The target is a rubrerythrin diiron-binding domain-containing protein from Thermocladium, and the sequence used here may represent just one domain. Its binding site is a largely helical surface where nonpolar side chains lie among charged and polar ones. The binder is an 82-residue minibinder that meets this surface with two helices.

Target sequence: MDLEELRRKAERALQAEARALSSLLEISRNAGEETAELLSTVIFETALHMEIMRGIMTAVDLTRRAGESGFRGSAGLSDVRRELGKQDEIEREAYELYLDLAKTEENSFVRELFNAIARDEEVHHALLKYVESRALSGPPHG

Starting binder: GRRERARRELREKNLFYSALLAHFVSGALLLVFEFAQAGDDDDSEEEKRRRFFKYLRIAVRTTKKLIKIIIKDVADFIRRNA

Backbone model:
Amino acid sequence: MDLEELRRKAERALQAEARALSSLLEISRNAGEETAELLSTVIFETALHMEIMRGIMTAVDLTRRAGESGFRGSAGLSDVRRELGKQDEIEREAYELYLDLAKTEENSFVRELFNAIARDEEVHHALLKYVESRALSGPPHG
Amino acid sequence: GRRERARRELREKNLFYSALLAHFVSGALLLVFEFAQAGDDDDSEEEKRRRFFKYLRIAVRTTKKLIKIIIKDVADFIRRNA
């Protein structure tokens, strides 16, 4: 199956589920409490279906990008070192961004999430340094 | 050759399913919290907890269905290319 066709199918399904969700929410708001409670399961499953469709679209996009990049084609360690340095700078910038976002976030759950992601960026920095040290201790570039 | 092509295709399939699962599990968890909190501000902690586990069970059931489908597809691929 063509990945682009799959993406279009998922997008069409997402739009249909979004319309269904909007209709169900309107019905639920105008219904009595017992009816709204029964509808809540359908509403939640509709929202889950939307997440599946969004996930398919994301998976198509990432799979396509990975195929386009040509994961392995360079034999040059100096090129890898340069790209690792660029990526490490990106991780530092992301770290600072998430810390700044957390400073002014009033929602405690969202604030904690921003801080947790910032910690992941610190881990990414450590991993990139480890990868760099392993790559540089190998034989010279051919 | 054919083994190298099969390995590349398996790697691509694993990437696709990993991305799908990561997205879905994250989104589903956020939806569980959102739906558990969607009631009246005066709702008791007991009522909020009841809603949380109600929606969590549904999310877990859907996750299990998705994982079963993925495992079957990957297993079928491996068998065809053995």
């Amino acid at each position: 199956m063509d990945l682009e066709e799959l993406r279009r199918k998922a997008e069409r399904a997402l739009q249909a589920e979004a319309r269904a969700l909007s209709s169900l929410l309107e019905i639920s708001r105008n219904a009595g409490e017992e009816t709204a409670e029964l509808l809540s399961t359908v509403i939640f499953e509709t929202a889950l279906h939307m997440e599946i469709m969004r996930g398919i679209m994301t998976a198509v996009d990432l799979t396509r990008r990975a195929g386009e990049s040509g994961f392995r084609g360079s034999a040059g360690l100096s090129d890898v070192r340069r790209e690792l340095g660029k990526q490490d700078e990106i991780e530092r910038e992301a770290y600072e961004l998430y810390l700044d976002l957390a400073k002014t976030e009033e929602n405690s759950f969202v604030r904690e999430l921003f801080n947790a992601i910032a910690r992941d960026e610190e881990v990414h920095h450590a991993l990139l340094k480890y990868v760099e040290s392993r790559a540089l201790s190998g034989p010279p570039h051919g | 050759g054919r083994r190298e092509r099969a390995r590349r295709e398996l790697r691509e399939k694993n990437l696709f399913y990993s991305a799908l699962l990561a997205h879905f599990v994250s989104g589903a968890l956020l939806l569980v919290f959102e739906f558990a909190q969607a009631g009246d501000d005066d709702d008791s902690e007991e009522e909020k907890r009841r809603r949380f586990f109600k929606y969590l069970r549904i999310a877990v059931r859907t996750t299990k269905k998705l994982i079963k489908i993925i495992i079957k597809d990957v297993a079928d691929f491996i068998r065809r290319n053995a």

All structures here are models, so every effect on binding is a prediction rather than a measurement. Each candidate is made from, and compared with, the template, meaning the best design so far. Changes always refer to the binder, and the target's residues are identified as such.

The first candidate carries I58K in helix 2, where the isoleucine rests against target F44 and E45. Computed binding stays about the same, and the template is unchanged. The lysine lies against target T41 and F44 in a shifted pose, while binder R50 and R61 lose their salt bridges to target E37 and E45. Its long hydrocarbon stem may substitute for part of the isoleucine.

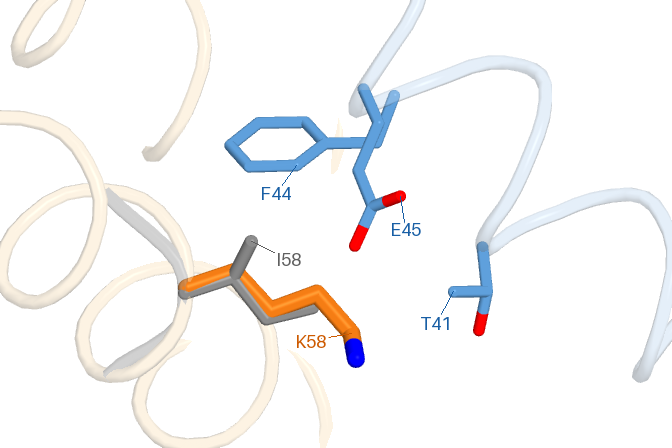
I58K, with the old side chain in gray, the new one in orange, and target T41, F44 and E45 in blue. Dashes in these pictures mark polar contacts in a single prediction; the text goes by what most predictions agree on, which may be fewer bonds.

A19I enlarges a helix 1 alanine that contacts target A59. The change is expected to make little difference and is not kept. Isoleucine reaches target T58 and L62 as well as A59, so there appears to be room here, but wider contact alone brings no clear benefit.

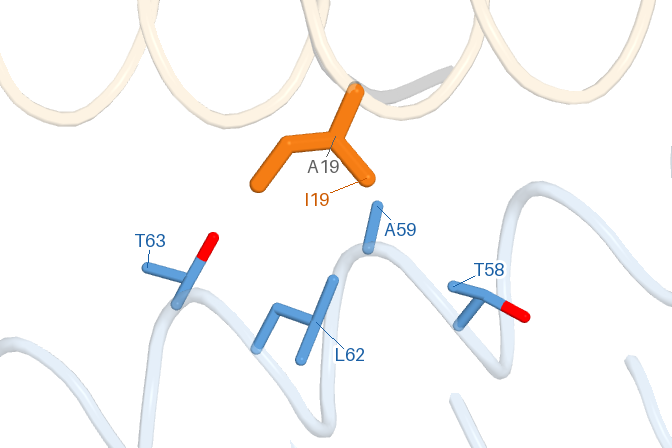
A19I beside target T58, A59, L62 and T63.

In helix 2, Y55 hydrogen-bonds to target S40 and leans on target F44. With Y55T, computed binding goes down, and the tyrosine stays. The variant cannot be placed reliably on the target. Threonine keeps a hydroxyl group, but it is probably too short to stand in for the aromatic ring.

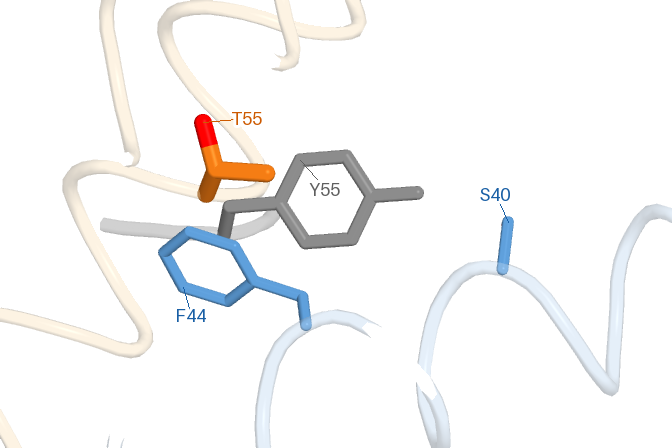
Y55T with target S40 and F44.

L15V/F16Y/Y55A alters both helices. L15 grazes target L62, T63 and A66, F16 sits against target L6, A59 and V60, and Y55 meets target S40 and F44. The combination is expected to hurt and is discarded. Again the model settles on no dependable pose. Losing the Y55 ring could be enough, given the threonine result, but the three effects cannot be separated.

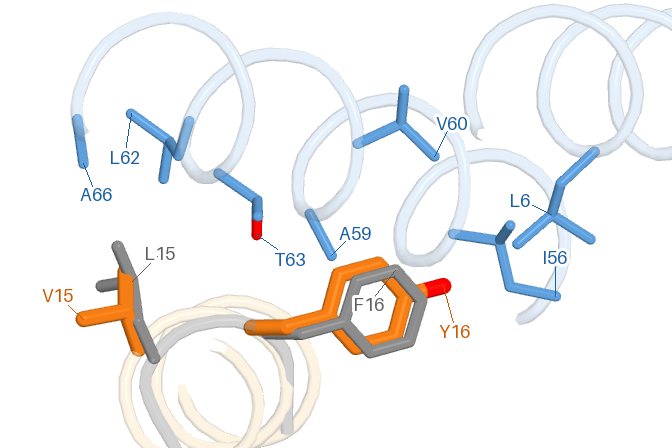
L15V and F16Y, laid onto the earlier pose, near target L6, A59, V60, L62 and T63.

N14L/L20F/L30A lies wholly in helix 1. N14 has no lasting contact with the target, L20 lies on target G55 and I56, and L30 only brushes target F109. Computed binding goes up, and this candidate becomes the template. In a shifted pose, L14 finds target L84, F20 adds target I52 to the leucine's partners, and A30 makes no steady contact. Binder L66 also comes to rest on I52. Since glycine has no side chain, G55 plausibly leaves space for a broad ring, although the gain belongs to the three changes together.

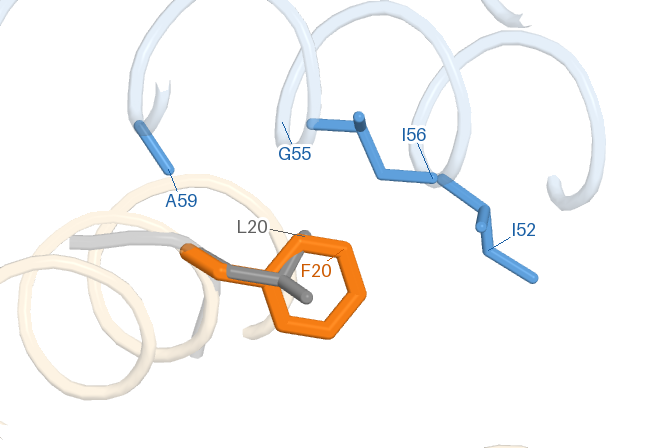
L20F against target I52, G55, I56 and A59.

L56W replaces a helix 2 leucine that touches target L113. Predicted binding hardly moves, so the leucine is retained. Tryptophan makes no consistent contact with the target, which suggests that the leucine's contact with L113 contributes little.

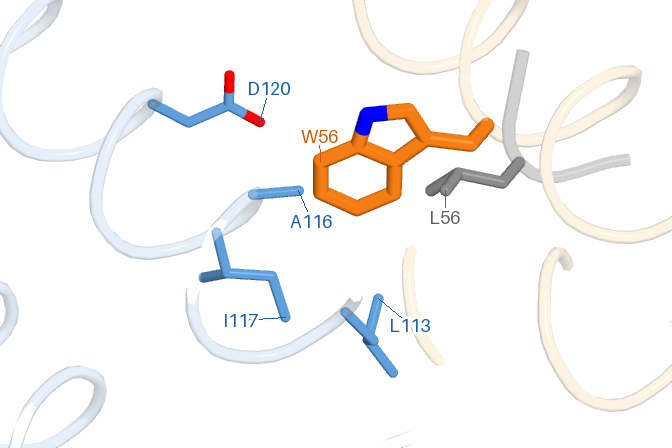
L56W near target L113, A116, I117 and D120.

Next comes E12M, at a helix 1 glutamate with no regular partner on the target. This change is expected to help, and it joins the template. Methionine settles against target T63. A flexible, uncharged side chain can cover the threonine's methyl group without the cost of taking a carboxylate out of water, which may explain the gain.

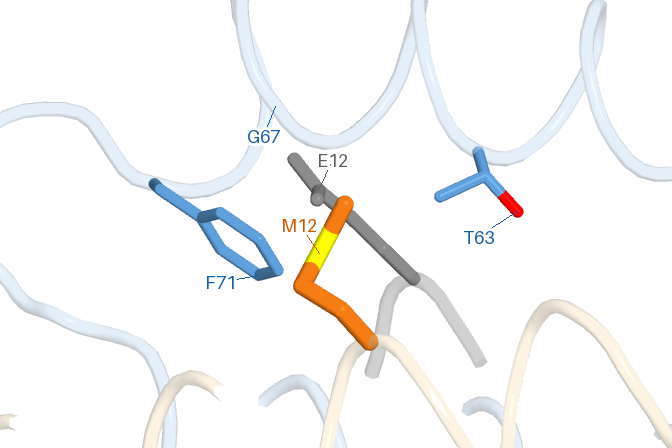
E12M with target T63, G67 and F71.

Binder A59, in helix 2, sits against target F44. A59V leaves computed binding essentially level and is not adopted. Valine touches both F44 and target L48, and binder F53 and V60 pick up target F114 and I117. However, binder E47 now lies close to target E37, and repulsion between these acids may offset the added packing.

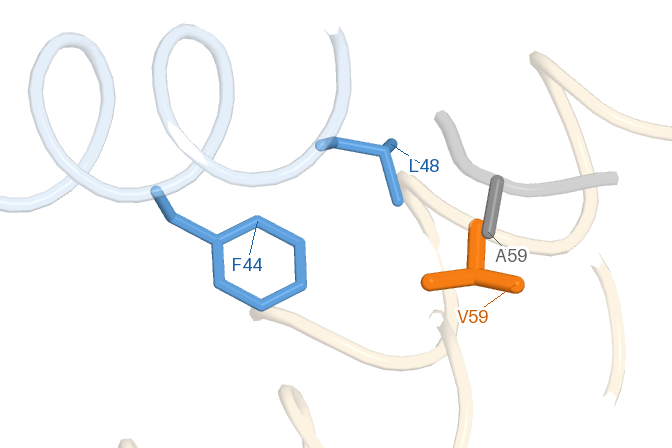
A59V facing target F44 and L48.

G27R puts a long, basic side chain on helix 1, where glycine makes only glancing contact with target E51. Computed binding goes up, giving a new template. Arginine lies along E51 and forms a salt bridge with it, while binder H23 loses a hydrogen bond to target T58 and binder L31 loses contact with E51. Both packing and charge pairing could contribute, and replacing glycine may also steady the helix.

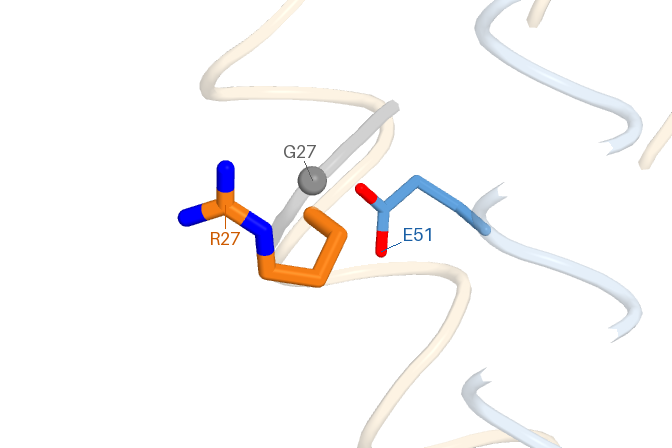
G27R beside target E51.

The neighboring S26 has no persistent contact with the target. S26D has no appreciable predicted effect, and serine remains. Aspartate finds no partner either, so its charge probably stays in solvent.

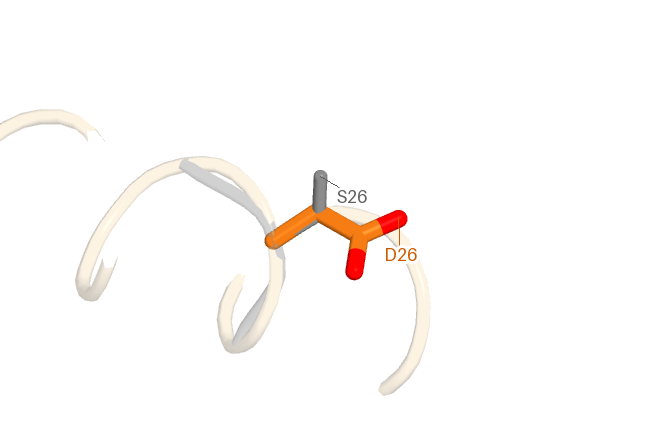
S26D, with no target residue close enough to be drawn.

A75G removes a methyl group from a helix 2 position that also lies clear of the target. Computed binding is much as before, and the template stands. The pose shifts, but glycine makes no contact of its own. Although glycine generally weakens helices, it seems to be tolerated this near the end of the chain.

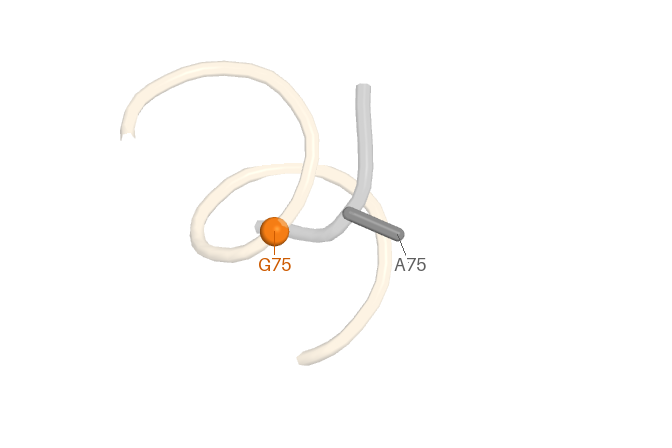
A75G, with no target residue within drawing distance.

L15Y/L21I/R27L changes three positions in helix 1. L15 skims target L62, T63 and A66, L21 has no steady target contact, and R27 pairs with target E51. Computed binding goes down sharply, and the candidate is dropped. Y15 packs against all three of the leucine's neighbors and target F71, while I21 still has no partner. L27 touches E51 without a salt bridge, and binder H23 loses its hydrogen bond to E51 and its contact with target R54. Leaving the glutamate without these polar partners may be costly, though no single change can be blamed.

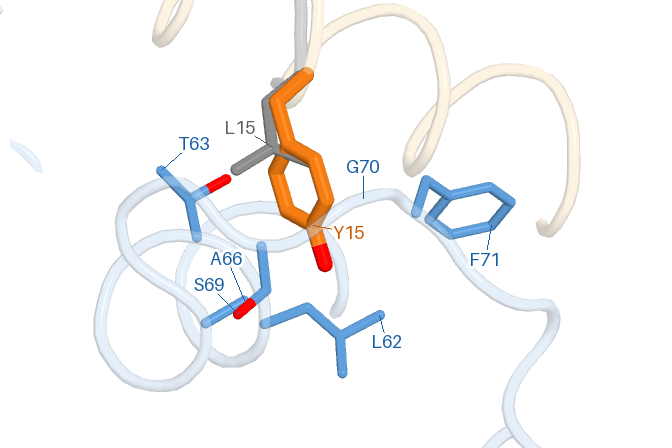
L15Y among target L62, T63, A66 and F71.

L66V shortens the helix 2 leucine that rests on target I52. It is expected neither to help nor to hurt, and is not carried forward. Valine only grazes target I52, F109 and L113, while binder L31 gains contact with target F44. Looser packing in one place may be balanced in the other.

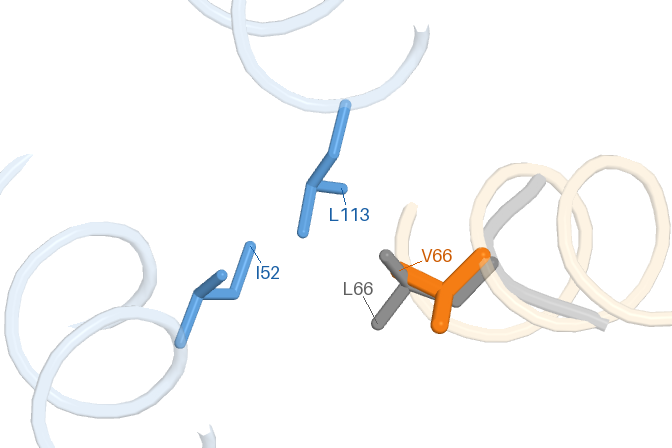
L66V near target I52 and L113.

In helix 1, A28 makes marginal contact with target L48. A28F is expected to hurt badly, so alanine stays. Despite its size, phenylalanine still only brushes L48, and the contacts do not explain the loss. One possibility is that the ring crowds the binder's own helices.

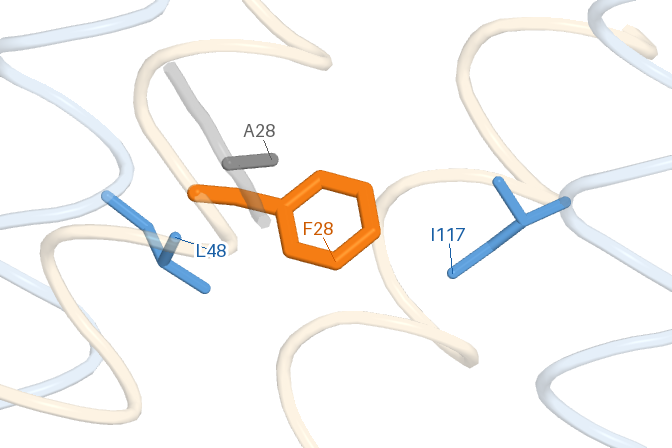
A28F with target L48 and I117.

R27H/I69L/A75G exchanges the arginine paired with target E51 and alters two helix 2 residues that lack steady target contacts. Computed binding goes up, and all three changes enter the template. H27 lies against E51 without a salt bridge, L69 packs against target F109, E112 and L113, and binder H23 regains its hydrogen bond to target T58. G75 stays out of contact. Because A75G was neutral alone, the gain probably comes from position 27, position 69 or both. Leucine branches farther from the backbone than isoleucine and may fit this patch better, and the salt bridge at 27 appears dispensable.

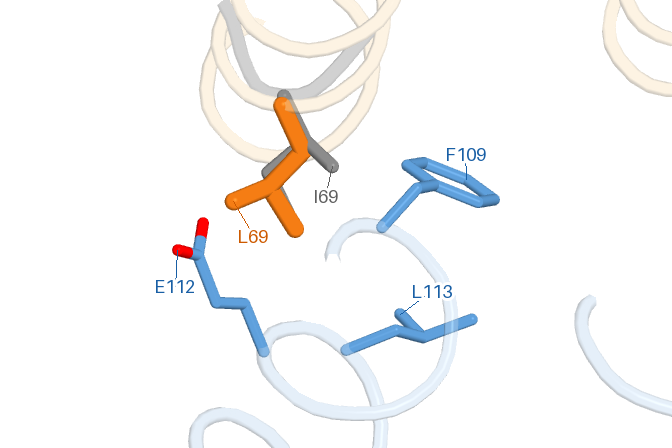
I69L against target F109, E112 and L113.

L66F places an aromatic ring where leucine contacts target I52. Here computed binding goes down, and leucine is kept. Phenylalanine still meets I52, but the pose shifts. Binder L14, R57 and V60 gain contacts, while binder Y17, H23 and A59 lose their packing against target F109, T58 and F44, respectively. Since valine was tolerated, the likely problem is excess bulk displacing the helices.

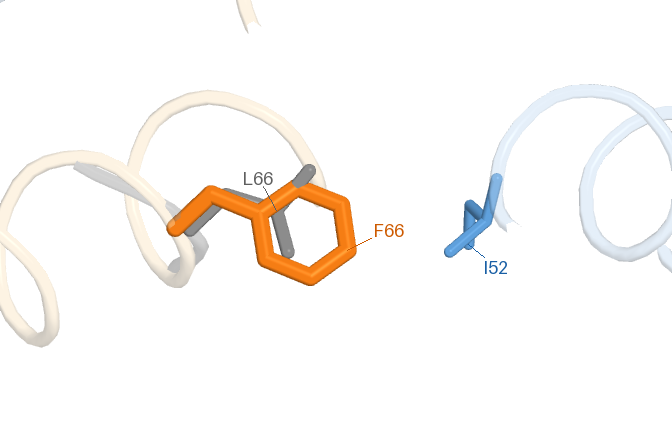
L66F beside target I52.

F16I substitutes a branched aliphatic side chain for the helix 1 ring that contacts target L6, A59 and V60. The change is expected to hurt and is set aside. Isoleucine packs only on target T63, and binder A19 and H23 lose their packing against target L62 and T58. Nonpolar character alone seems insufficient here without the reach of phenylalanine.

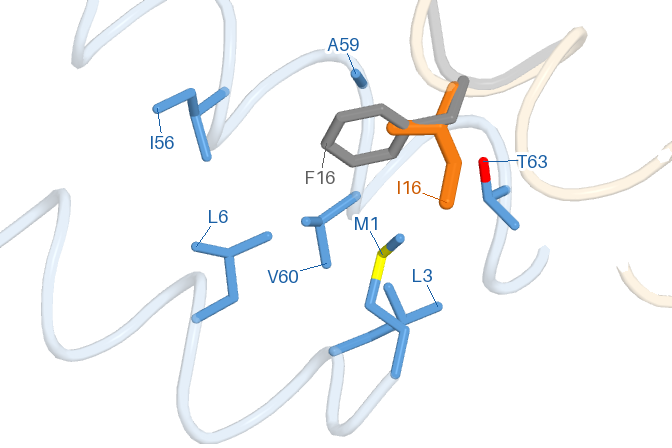
F16I with target L6, A59, V60 and T63.

A19N/F35W/L69K involves three separate patches. Binder A19 touches target A59 and L62, F35 covers target I43, F44 and A47, and L69 lies on target F109, E112 and L113. Computed binding goes down steeply, and the template is retained. N19 and W35 keep the same partners, but K69 has no steady contact. The pose shifts, and despite some new contacts, binder Y17 leaves target F109, H23 loses its hydrogen bond to target E51, and binder A59 leaves target F44. Putting a charge on the nonpolar patch at 69 is a plausible cause, though the polar N19 and bulkier W35 may share responsibility.

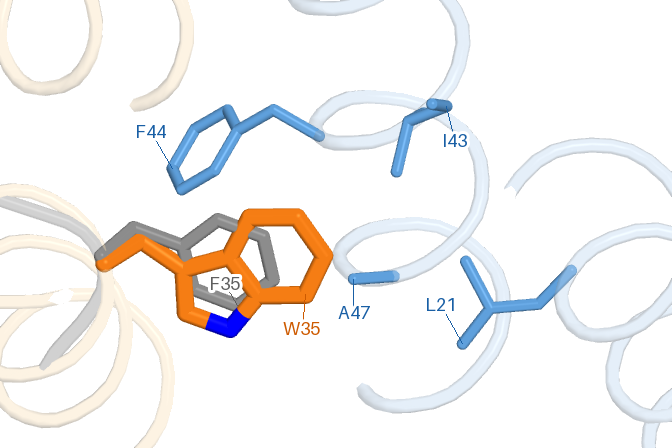
F35W near target L21, I43, F44 and A47.

The best design overall is therefore the template produced by R27H/I69L/A75G. It differs from the starting binder by E12M/N14L/L20F/G27H/L30A/I69L/A75G, its computed binding is far higher, and its interface is modeled with confidence.

Final binder: GRRERARRELRMKLLFYSAFLAHFVSHALALVFEFAQAGDDDDSEEEKRRRFFKYLRIAVRTTKKLIKLIIKDVGDFIRRNA

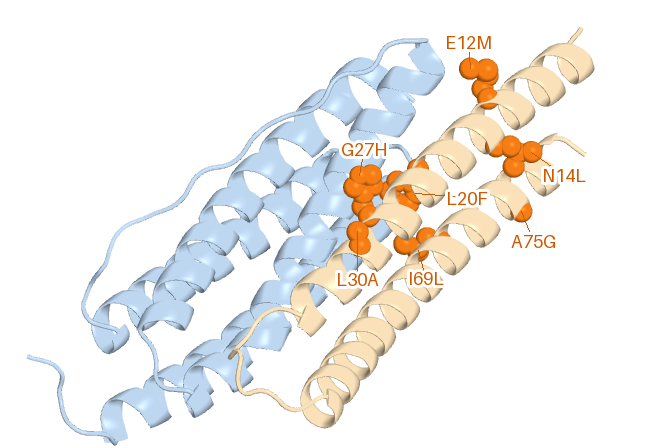
The final complex, with the target in pale blue, the binder in pale orange, and side chains that differ from the start as orange spheres.

For this target, the predictions favor well-fitted nonpolar side chains along both binder helices. Helix 1 wants an uncharged methionine at 12 to meet target T63 and a phenylalanine at 16 to reach target L6, A59 and V60. In the best model, F20 and F24 cover the stretch from target L48 to I56, while L31, V32 and F35 cover the area around target F44 and A47. Helix 2 does best with tyrosine at 55 against target F44 and a modest aliphatic residue at 66 beside target I52. Leucine at 69 appears to suit target F109 and L113, although it and F20 were introduced only alongside other changes.

Polar partners complete the modeled interface. Binder H23 hydrogen-bonds to target E51 and T58, and position 27 favors a side chain that reaches E51, such as histidine or arginine. Binder K54, R61, K65 and K72 form salt bridges with target E37, E45, D120 and E112, respectively, though their individual value is untested.

The predictions argue against small residues at 55, isoleucine at 16, and phenylalanine at 28 or 66. More tentatively, they discourage lysine at 69 and combinations that cost H23 its hydrogen bond to target E51. Extra bulk at binder positions 19, 56 and 59 brings no computed gain, so a larger side chain is worth adding only where the target has a surface shaped to receive it.